Substitutions in an antibody Fv against nuclear transport factor 2

The target was nuclear transport factor 2 from Leptospira vanthielii: MKIPKIAETLIQASNERDVEMYLSCFTQNAIYADIGEKETVVGKKAIEKNFREMKYEVHTEPTHIEETSDKITMKVKATGNFKGSPLHFEYQIKLQSGLIQDLKIDLI

The starting Fv, numbered sequentially along each chain, was: VH: QVQLVQSGAEVRKPGASVKVSCKASGDTSGSISSSWVRQAPGQGLEWMGSINLIFDTTAYAQKFQGRVTITADESTSTAYMELSSLRSEDTAIYYCARDTRGPFSFDSWGKGTLVTVSS VL: DIQMTQSPSTLSASIGDRVTITCRASEGVLDLLAWYQQKPGKAPKLLIYKASNLQSGAPSRFSGSGSGTDFTLTISSLQPDDFATYYCQQDAITPLTFGGGTKLEIK

Computed backbone of the complex, before any changes:
Amino acid sequence: MKIPKIAETLIQASNERDVEMYLSCFTQNAIYADIGEKETVVGKKAIEKNFREMKYEVHTEPTHIEETSDKITMKVKATGNFKGSPLHFEYQIKLQSGLIQDLKIDLI
Amino acid sequence: QVQLVQSGAEVRKPGASVKVSCKASGDTSGSISSSWVRQAPGQGLEWMGSINLIFDTTAYAQKFQGRVTITADESTSTAYMELSSLRSEDTAIYYCARDTRGPFSFDSWGKGTLVTVSS
Amino acid sequence: DIQMTQSPSTLSASIGDRVTITCRASEGVLDLLAWYQQKPGKAPKLLIYKASNLQSGAPSRFSGSGSGTDFTLTISSLQPDDFATYYCQQDAITPLTFGGGTKLEIK
């Protein structure tokens, strides 16, 4: 499966818990929204805090991807130590200048 | 597709507690959270809090923090909202609601439970 | 907390009219906004989710638009069944918050 570089980097950084690599994927004023959890944060500082405060061990792998010039829709399988594992999510990514401006995460 | 049946009307004195139940039936496989929304007479809708049915995490509006407890029993498909230290201002209809994968908005509502707080 | 401001608070209209209700969020909520219809003595009913998606079973004369902070609910041709109170709600971040409501009355 062919994965856009920005999406591959996002998943790798998340799986490795690499804060600097993770934040490098986002624009300065990016919006991160977990739709099921009703959790929306704005800006790299808030995204960093949200990333560091993850309390589950989670491994994420892409299962399907659709790409346009400025949008990526990526389905992922999340496996970890949380209730109901594995879960499936849809990442809806809007890009600006090659970086993530909006990331919305839908539980599917 | 999900039907929510709430417990009956309650009358309480100030300072007491009330616990309202909400039983779900139908296809609940897509449910994300169980939430409680109240409406005082002649007033609008006010979200009180939610329990995420997948992760068992809760969130409460600051106004109710410390007085409200929301729980769920998966074996009976029943959610509960308990409100303590009741005041006359707590007189309202209390709705339970669920959001479902796809919309992620309150697409199922109970019929409401009237709670009256009077001396 | 995100405050949701609905306008107008009351709207008088005739059957067949095109009706527009607006909702403004104090902070950006992307498209994570819902519209509900409530009739007296009844629970609210979901009409629109994610700003513009019509809920299954809702009449096609209802439509929603907007993103960020400014949102609109439109009824293209008002029917007798549409006289009710309408609420917007952001569902982007807890605490979830509703607008103050718009009571739609027959003229």
């Amino acid at each position: 499966m062919k994965i856009p570089k920005i999406a591959e980097t996002l998943i790798q950084a998340s799986n490795e818990r690499d804060v600097e690599m993770y934040l490098s994927c986002f624009t300065q004023n990016a919006i991160y929204a977990d739709i099921g959890e009703k959790e929306t944060v704005v800006g790299k500082k808030a995204i960093e805090k949200n990333f560091r405060e993850m309390k589950y061990e989670v491994h994420t792998e892409p299962t399907h991807i659709e790409e346009t010039s400025d949008k990526i829709t990526m389905k992922v399988k999340a496996t970890g130590n949380f209730k109901g594992s594995p879960l499936h999510f849809e990442y809806q990514i809007k890009l600006q200048s090659g970086l993530i401006q909006d990331l919305k995460i839908d539980l599917i | 597709q999900v039907q929510l049946v709430q417990s009956g009307a309650e009358v309480r004195k100030p300072g007491a507690s009330v616990k309202v139940s909400c039983k779900a039936s139908g296809d609940t496989s897509g449910s994300i959270s169980s939430s409680w929304v109240r409406q005082a007479p002649g007033q609008g809708l006010e979200w009180m809090g939610s329990i995420n049915l997948i992760f068992d995490t809760t969130a409460y509006a600051q106004k109710f923090q410390g007085r409200v407890t929301i729980t769920a029993d998966e074996s009976t498909s029943t959610a509960y909202m308990e409100l303590s230290s009741l005041r006359s201002e707590d007189t309202a209809i209390y709705y339970c609601a669920r959001d479902t994968r796809g919309p992620f908005s309150f697409d199922s509502w109970g019929k409401g439970t009237l709670v009256t707080v009077s001396s | 907390d995100i405050q949701m401001t609905q306008s107008p608070s009351t709207l008088s209209a005739s059957i067949g009219d095109r009706v527009t209700i607006t909702c403004r969020a104090s902070e950006g909520v992307l498209d994570l906004l819902a519209w509900y219809q409530q009739k007296p003595g009844k629970a609210p009913k979901l009409l629109i989710y994610k700003a513009s998606n019509l809920q299954s079973g809702a009449p096609s004369r209802f439509s929603g638009s907007g993103s960020g902070t400014d949102f609109t609910l439109t009824i293209s041709s008002l029917q007798p069944d549409d006289f009710a109170t309408y609420y917007c709600q952001q569902d982007a971040i807890t605490p979830l918050t509703f607008g103050g409501g718009t009571k739609l009355e027959i003229k």

All structures and effects described here came from computation, and none from experiment.

Trial 1 combined VH I54E and F55H in CDR-H2, and the variant showed far poorer predicted binding. VH F55 had packed against target E37, F82 and L87, while VH I54 grazed target K83, L87 and L107. The variant could not be placed reliably, but two polar side chains probably suited this partly hydrophobic patch badly.

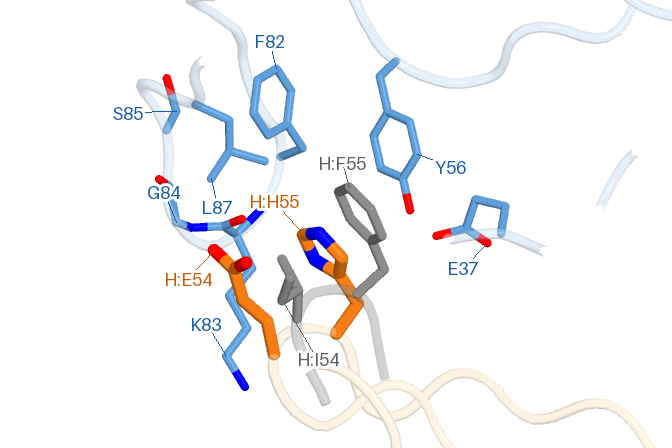
VH F55H and I54E laid onto the earlier pose near target E37, Y56, F82, K83 and L87, with old side chains gray, new ones orange and target residues blue. The close-ups each come from a single predicted structure, whose polar contacts are dashed; only those that persist from model to model count as bonds in the text.

Trial 2 made VL A92Q in CDR-L3, and the modelled grip was far looser than before. The alanine's backbone had hydrogen-bonded to target E39 and T40. No convincing pose emerged, perhaps because such a close main-chain approach left no room for glutamine.

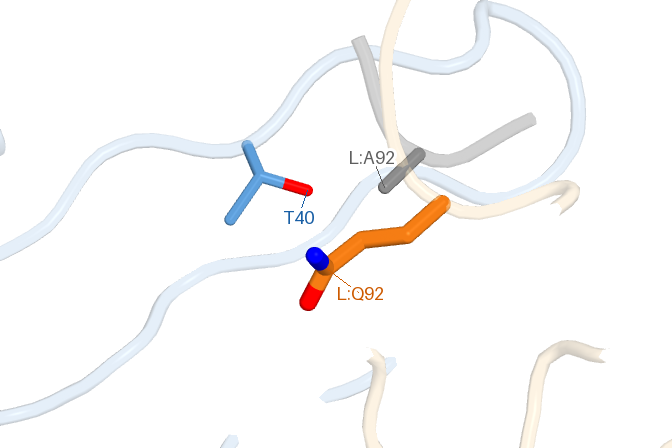
VL A92Q beside target T40.

Trial 3 introduced VH I54Q with VL I93H and T94Q, and predicted affinity worsened sharply. VH I54 had made only glancing contacts, but VL I93 had rested on target T40, and VL T94 had held target K38 through packing and a main-chain hydrogen bond. Without a dependable pose, the loss could not be assigned to any one substitution.

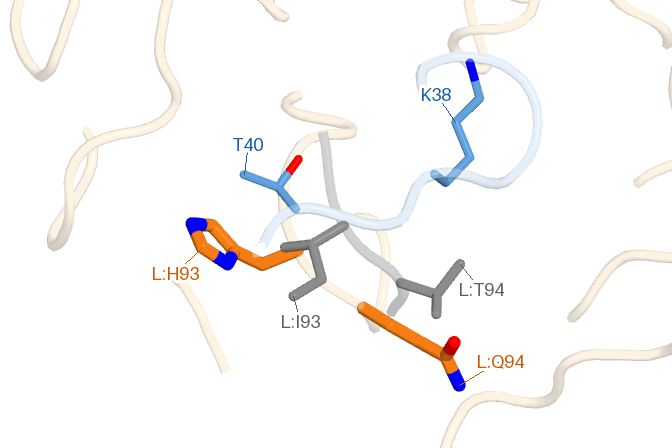
VL T94Q and I93H laid onto the earlier pose, with target K38 and T40.

Following VL L30I in trial 4, the complex showed impaired binding in the model. This CDR-L1 leucine had touched target I31 and K104, whereas isoleucine reached only the former, and VL D91 also lost its packing against target K38. Moving the branch nearer the backbone apparently spoiled the fit.

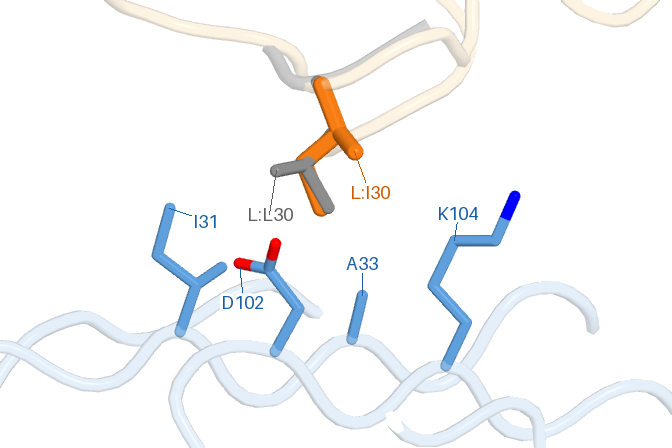
VL L30I with target I31, A33, D102 and K104.

In trial 5, VH N52T with VL I93S strengthened the predicted association relative to the starting design. Both positions actually gave up contacts: VH 52 lost its hydrogen bond to target E37, and VL 93 its packing on target T40. VH F55 also slipped off target F82. However, VH T57 now hydrogen-bonded to target E37, and VL L30 reached target D102. The smaller side chains may have let neighbouring residues settle, though neither was tested alone. Both were carried forward.

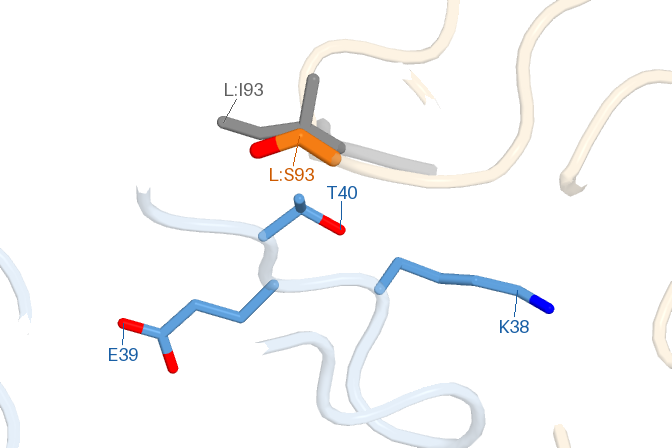
VL I93S with target K38, E39 and T40.

I read trial 6, VH I32V with F104Y, as a non-event for predicted binding. In CDR-H3, the tyrosine gained hydrogen bonds to target D106 and the backbone of target L107, but stopped packing against that leucine. The valine, in CDR-H1, settled against target G36. VH F55 regained target F82 while VL L30 lost target D102. Gains and losses seemed to cancel, and the pair was not kept.

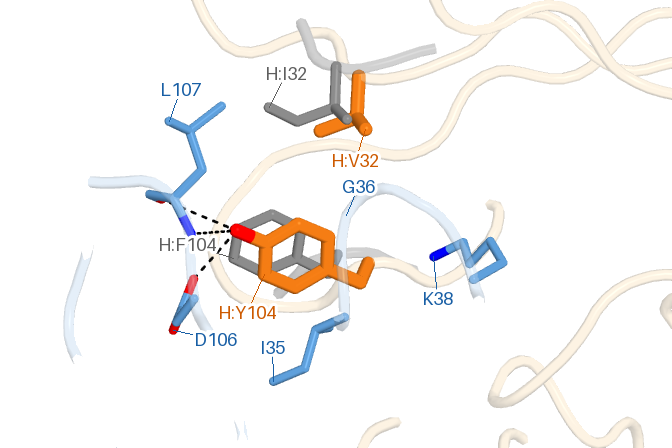
VH F104Y and I32V with target I35, G36, K38, D106 and L107.

The VL L32P variant of trial 7 showed far poorer computed binding. The leucine had lain against target I35, and the variant had no trustworthy pose. Proline plausibly both removed that hydrophobic contact and distorted CDR-L1.

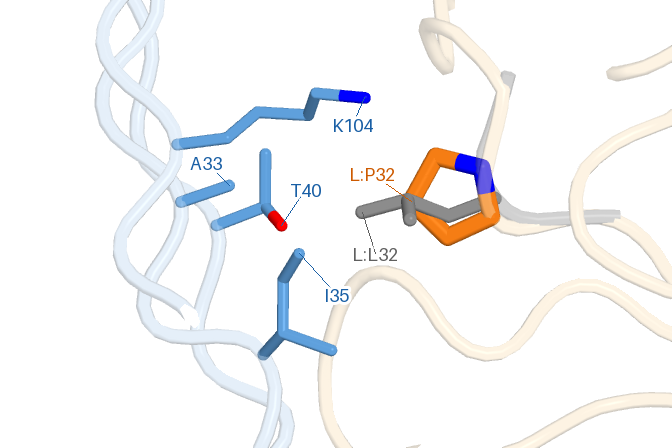
VL L32P laid onto the earlier pose, with target A33, I35, T40 and K104.

With VL S93D in trial 8, the predicted grip was much looser. The serine had only brushed target K38, E39 and T40, so there was little contact to lose. The variant could not be positioned with confidence, but I suspect that a carboxylate was unwelcome so near target E39.

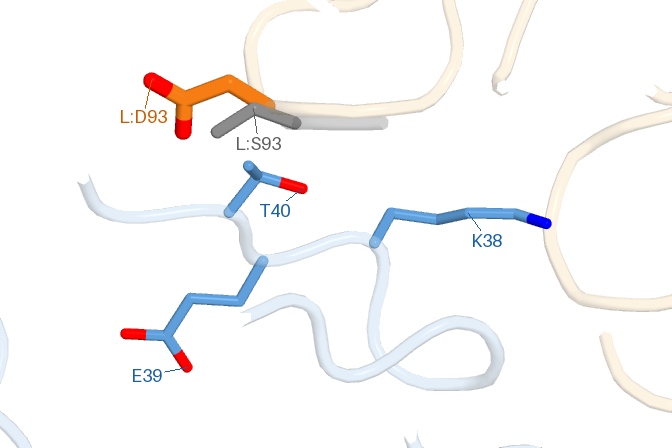
VL S93D laid onto the earlier pose, with target K38, E39 and T40.

Trial 9 made VL L96T, and expected affinity fell steeply. The leucine had packed against target K38, and no reliable pose remained. A lysine has a long hydrocarbon stem beneath its charge, and threonine was probably too short and polar to cover it.

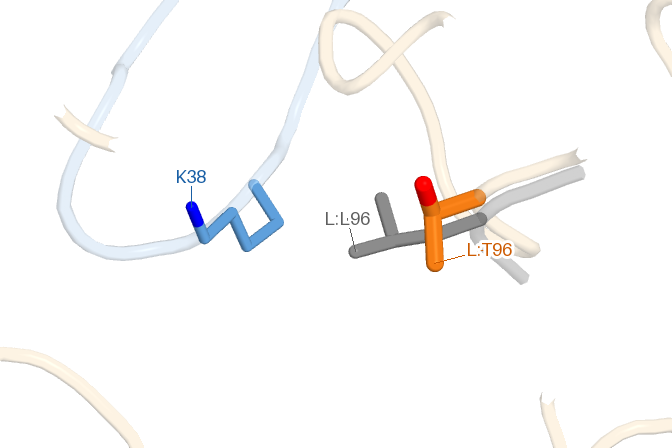
VL L96T beside target K38.

Following VL L30Y in trial 10, modelled binding was severely impaired. The leucine had fitted against target I31, D102 and K104, whereas the tyrosine met target Q28, with the Fv in a different pose. Together with the isoleucine result, this suggested a site sensitive to side-chain shape.

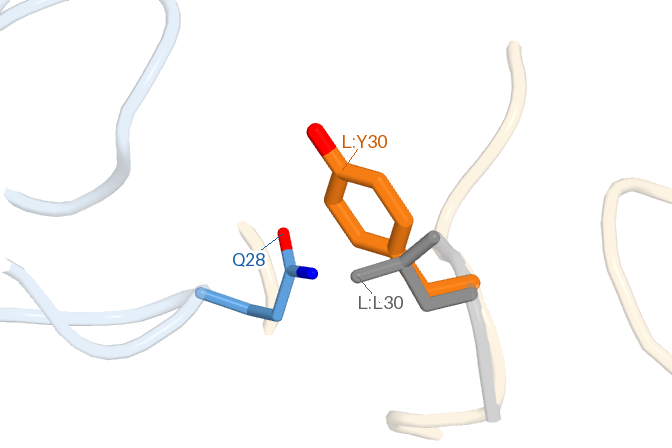
VL L30Y near target Q28, with the old binder laid onto the new pose.

Relative to the best design so far, VH F104K in trial 11 greatly strengthened the predicted association. The lysine preserved the ring's packing against target I35, G36 and L107, as well as the hydrogen bond from its own backbone to target K38. It added a salt bridge to target D106 and a hydrogen bond to the backbone of target L107. Elsewhere, VH I32, T52 and F55 gained packing against target L107, E37 and Y56, respectively. Lysine seemed to satisfy both halves of the site, with its stem on the nonpolar surface and its amine at the acid. Tyrosine had offered similar hydrogen bonds, but without the charge or the packing on target L107. The substitution was carried forward.

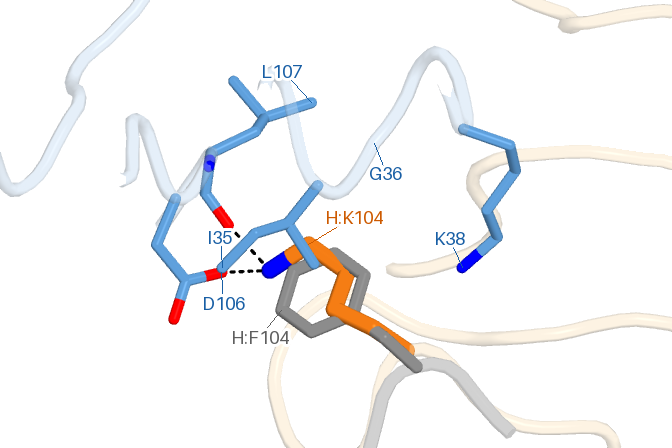
VH F104K with target I35, G36, K38, D106 and L107.

To my eye, VH S33A in trial 12 made no real difference to predicted binding. Neither residue touched the target consistently, and the hydrogen bond from VH T57 to target E37 disappeared at no evident cost. The best design so far stayed as it was.

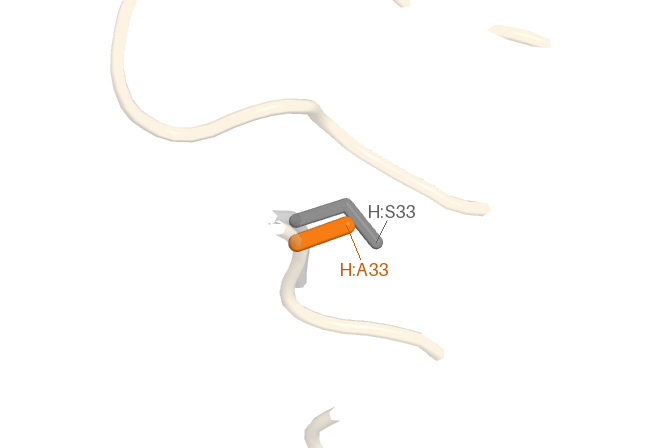
VH S33A, with no target residue close enough to be drawn.

Trial 13 combined VH I32V, S33A and L53F, and the variant showed better predicted binding. The valine kept target G36 but lost target L107, the alanine still had no steady contact, and VH 53 retained its backbone hydrogen bond to target K83. VL A92 lost a main-chain hydrogen bond with target T40. These contacts did not explain the gain. VH L53F was the only substitution not seen before, but it was never isolated. All three were carried forward.

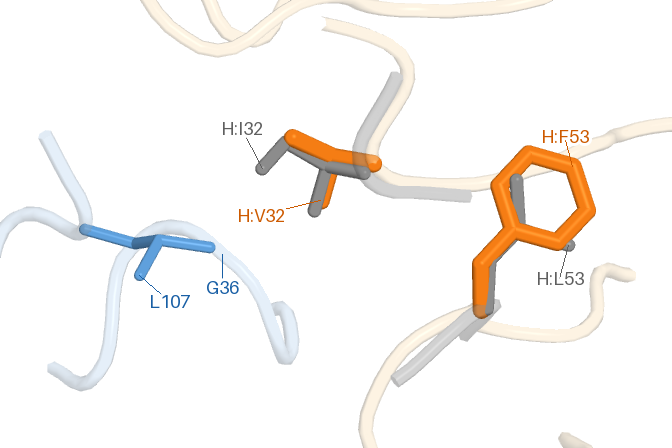
VH I32V and L53F with target G36 and L107.

Trial 14 paired VH F55Y with K104G, and the computed grip was looser than before. The tyrosine held target E37, Y56 and F82 but lost target L87. Glycine retained only the backbone hydrogen bond to target K38, giving up the lysine's packing, salt bridge and other hydrogen bond. VL T94 also stopped packing against target K38. Removing the lysine looked the likelier cause, although the two substitutions were not separated.

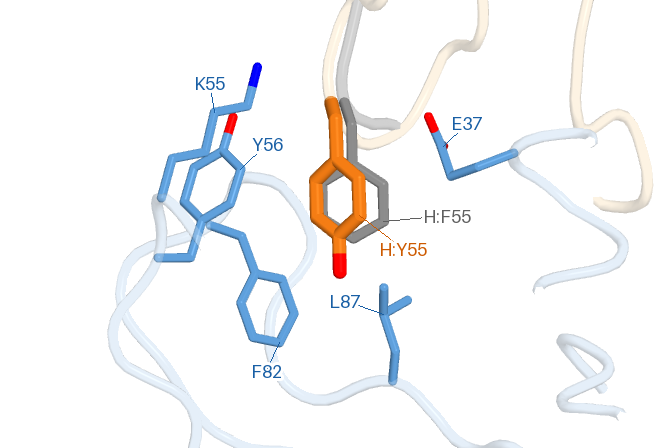
VH F55Y with target E37, K55, Y56, F82 and L87.

Trial 15 brought together VH T57H, VL L30Y and VL S93L, and predicted affinity worsened greatly. VH T57 had hydrogen-bonded to target E37, VL L30 had covered target I31, D102 and K104, and VL S93 had made only light contact. No credible pose was found. VL L30Y had already been very damaging alone and may have sufficed here.

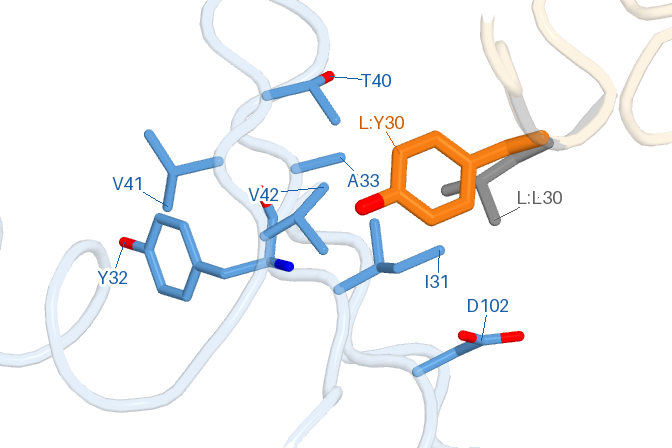
VL L30Y laid onto the earlier pose, with target I31, Y32, A33, T40, V41, V42 and D102.

Following VH F53M and D56P in trial 16, predicted binding was badly impaired. Target K83 lost both the backbone hydrogen bond from VH 53 and the salt bridge from VH 56, where proline merely skimmed target K55 and Y56. VH T57 let go of target E37, and VH K104 came off target I35 and G36. New contacts from VH E74, G102 and P103 did not compensate. Proline may have reshaped CDR-H2 and shifted the wider interface.

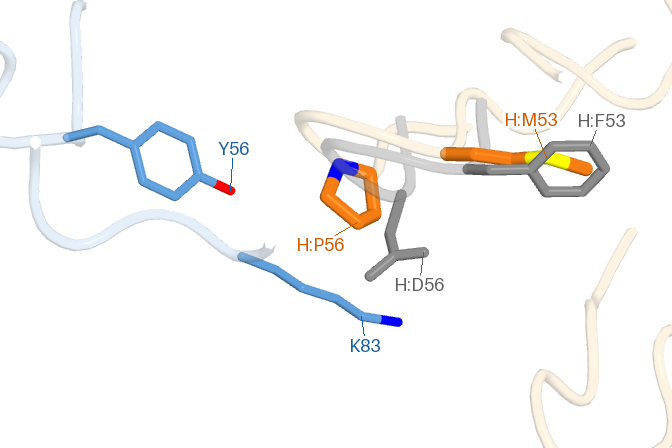
VH D56P and F53M with target Y56 and K83.

Against the best design so far, VH T52H and F55A with VL L96D in trial 17 greatly weakened the modelled association. The histidine still packed against target E37, but neither it nor VH T57 hydrogen-bonded there. Alanine gave up the ring's packing on target E37, Y56, F82 and L87, while VH F53 and I54 lost target K83 and L87, respectively. VL D96 and D91 both formed salt bridges to target K38, yet these apparently could not offset the losses across CDR-H2 and the missing leucine.

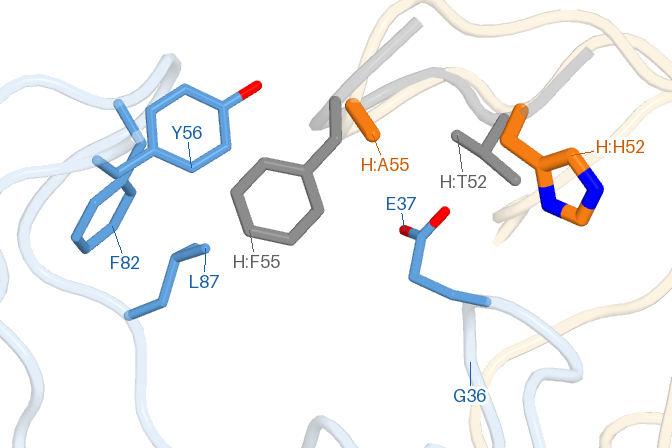
VH F55A and T52H with target G36, E37, Y56, F82 and L87.

I read trial 18, VH T52N, T57Y and R101P, as a loss for predicted binding. The asparagine bonded to the backbone of target G36 instead of to target E37, which the tyrosine engaged through both side chain and backbone. Proline abandoned the arginine's packing on target L107 and I108 and its hydrogen bond to the latter's backbone. That loss plausibly mattered, but VH F53, I54 and F55 also shed contacts, so the cause remained uncertain.

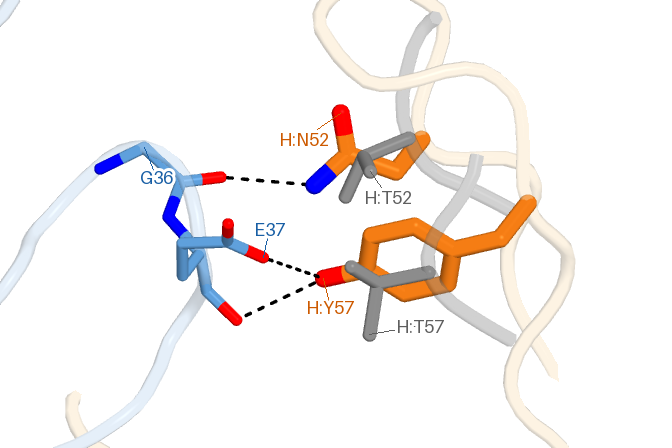
VH T52N and T57Y with target G36 and E37.

The best design overall came from trial 13 and carried VH I32V, S33A, N52T, L53F and F104K with VL I93S. Its interface was modelled with confidence, and it was predicted to bind far better than the starting Fv.

Its sequence was: VH: QVQLVQSGAEVRKPGASVKVSCKASGDTSGSVASSWVRQAPGQGLEWMGSITFIFDTTAYAQKFQGRVTITADESTSTAYMELSSLRSEDTAIYYCARDTRGPKSFDSWGKGTLVTVSS VL: DIQMTQSPSTLSASIGDRVTITCRASEGVLDLLAWYQQKPGKAPKLLIYKASNLQSGAPSRFSGSGSGTDFTLTISSLQPDDFATYYCQQDASTPLTFGGGTKLEIK

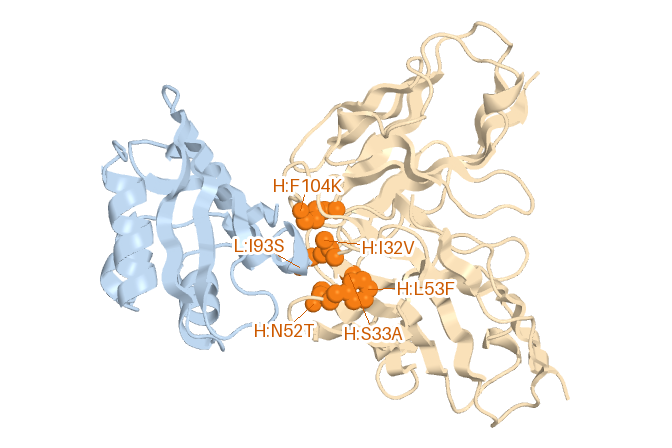
The final complex, with the target pale blue, the binder pale orange and side chains that differ from the start as orange spheres.

The predictions most clearly favoured lysine at VH 104, long enough to lie across target I35, G36 and L107 and charged to pair with target D106. In CDR-H2 they favoured a hydrophobic ring at VH 55 against target Y56, F82 and L87, with small hydrogen-bonding residues at VH 52 and 57 for target E37, although that evidence came from combined substitutions. In VL they favoured leucines at 30, 32 and 96, against target I31, I35 and K38, respectively, and small uncharged residues at 92 and 93, where CDR-L3 paired its backbone with the target's strand.

The favoured design also retained VH R101 at the target's C terminus and a set of complementary charges, mostly untested: VH D56 and E74 for target K83, VH D99 for target K38, VL D31 for target K104, and VL K50 for target D106. The predictions argued against proline in the contacting loops, a reshaped side chain at VL 30, bulk at VL 92, an acid at VL 93, and polar replacements that sacrificed hydrophobic packing.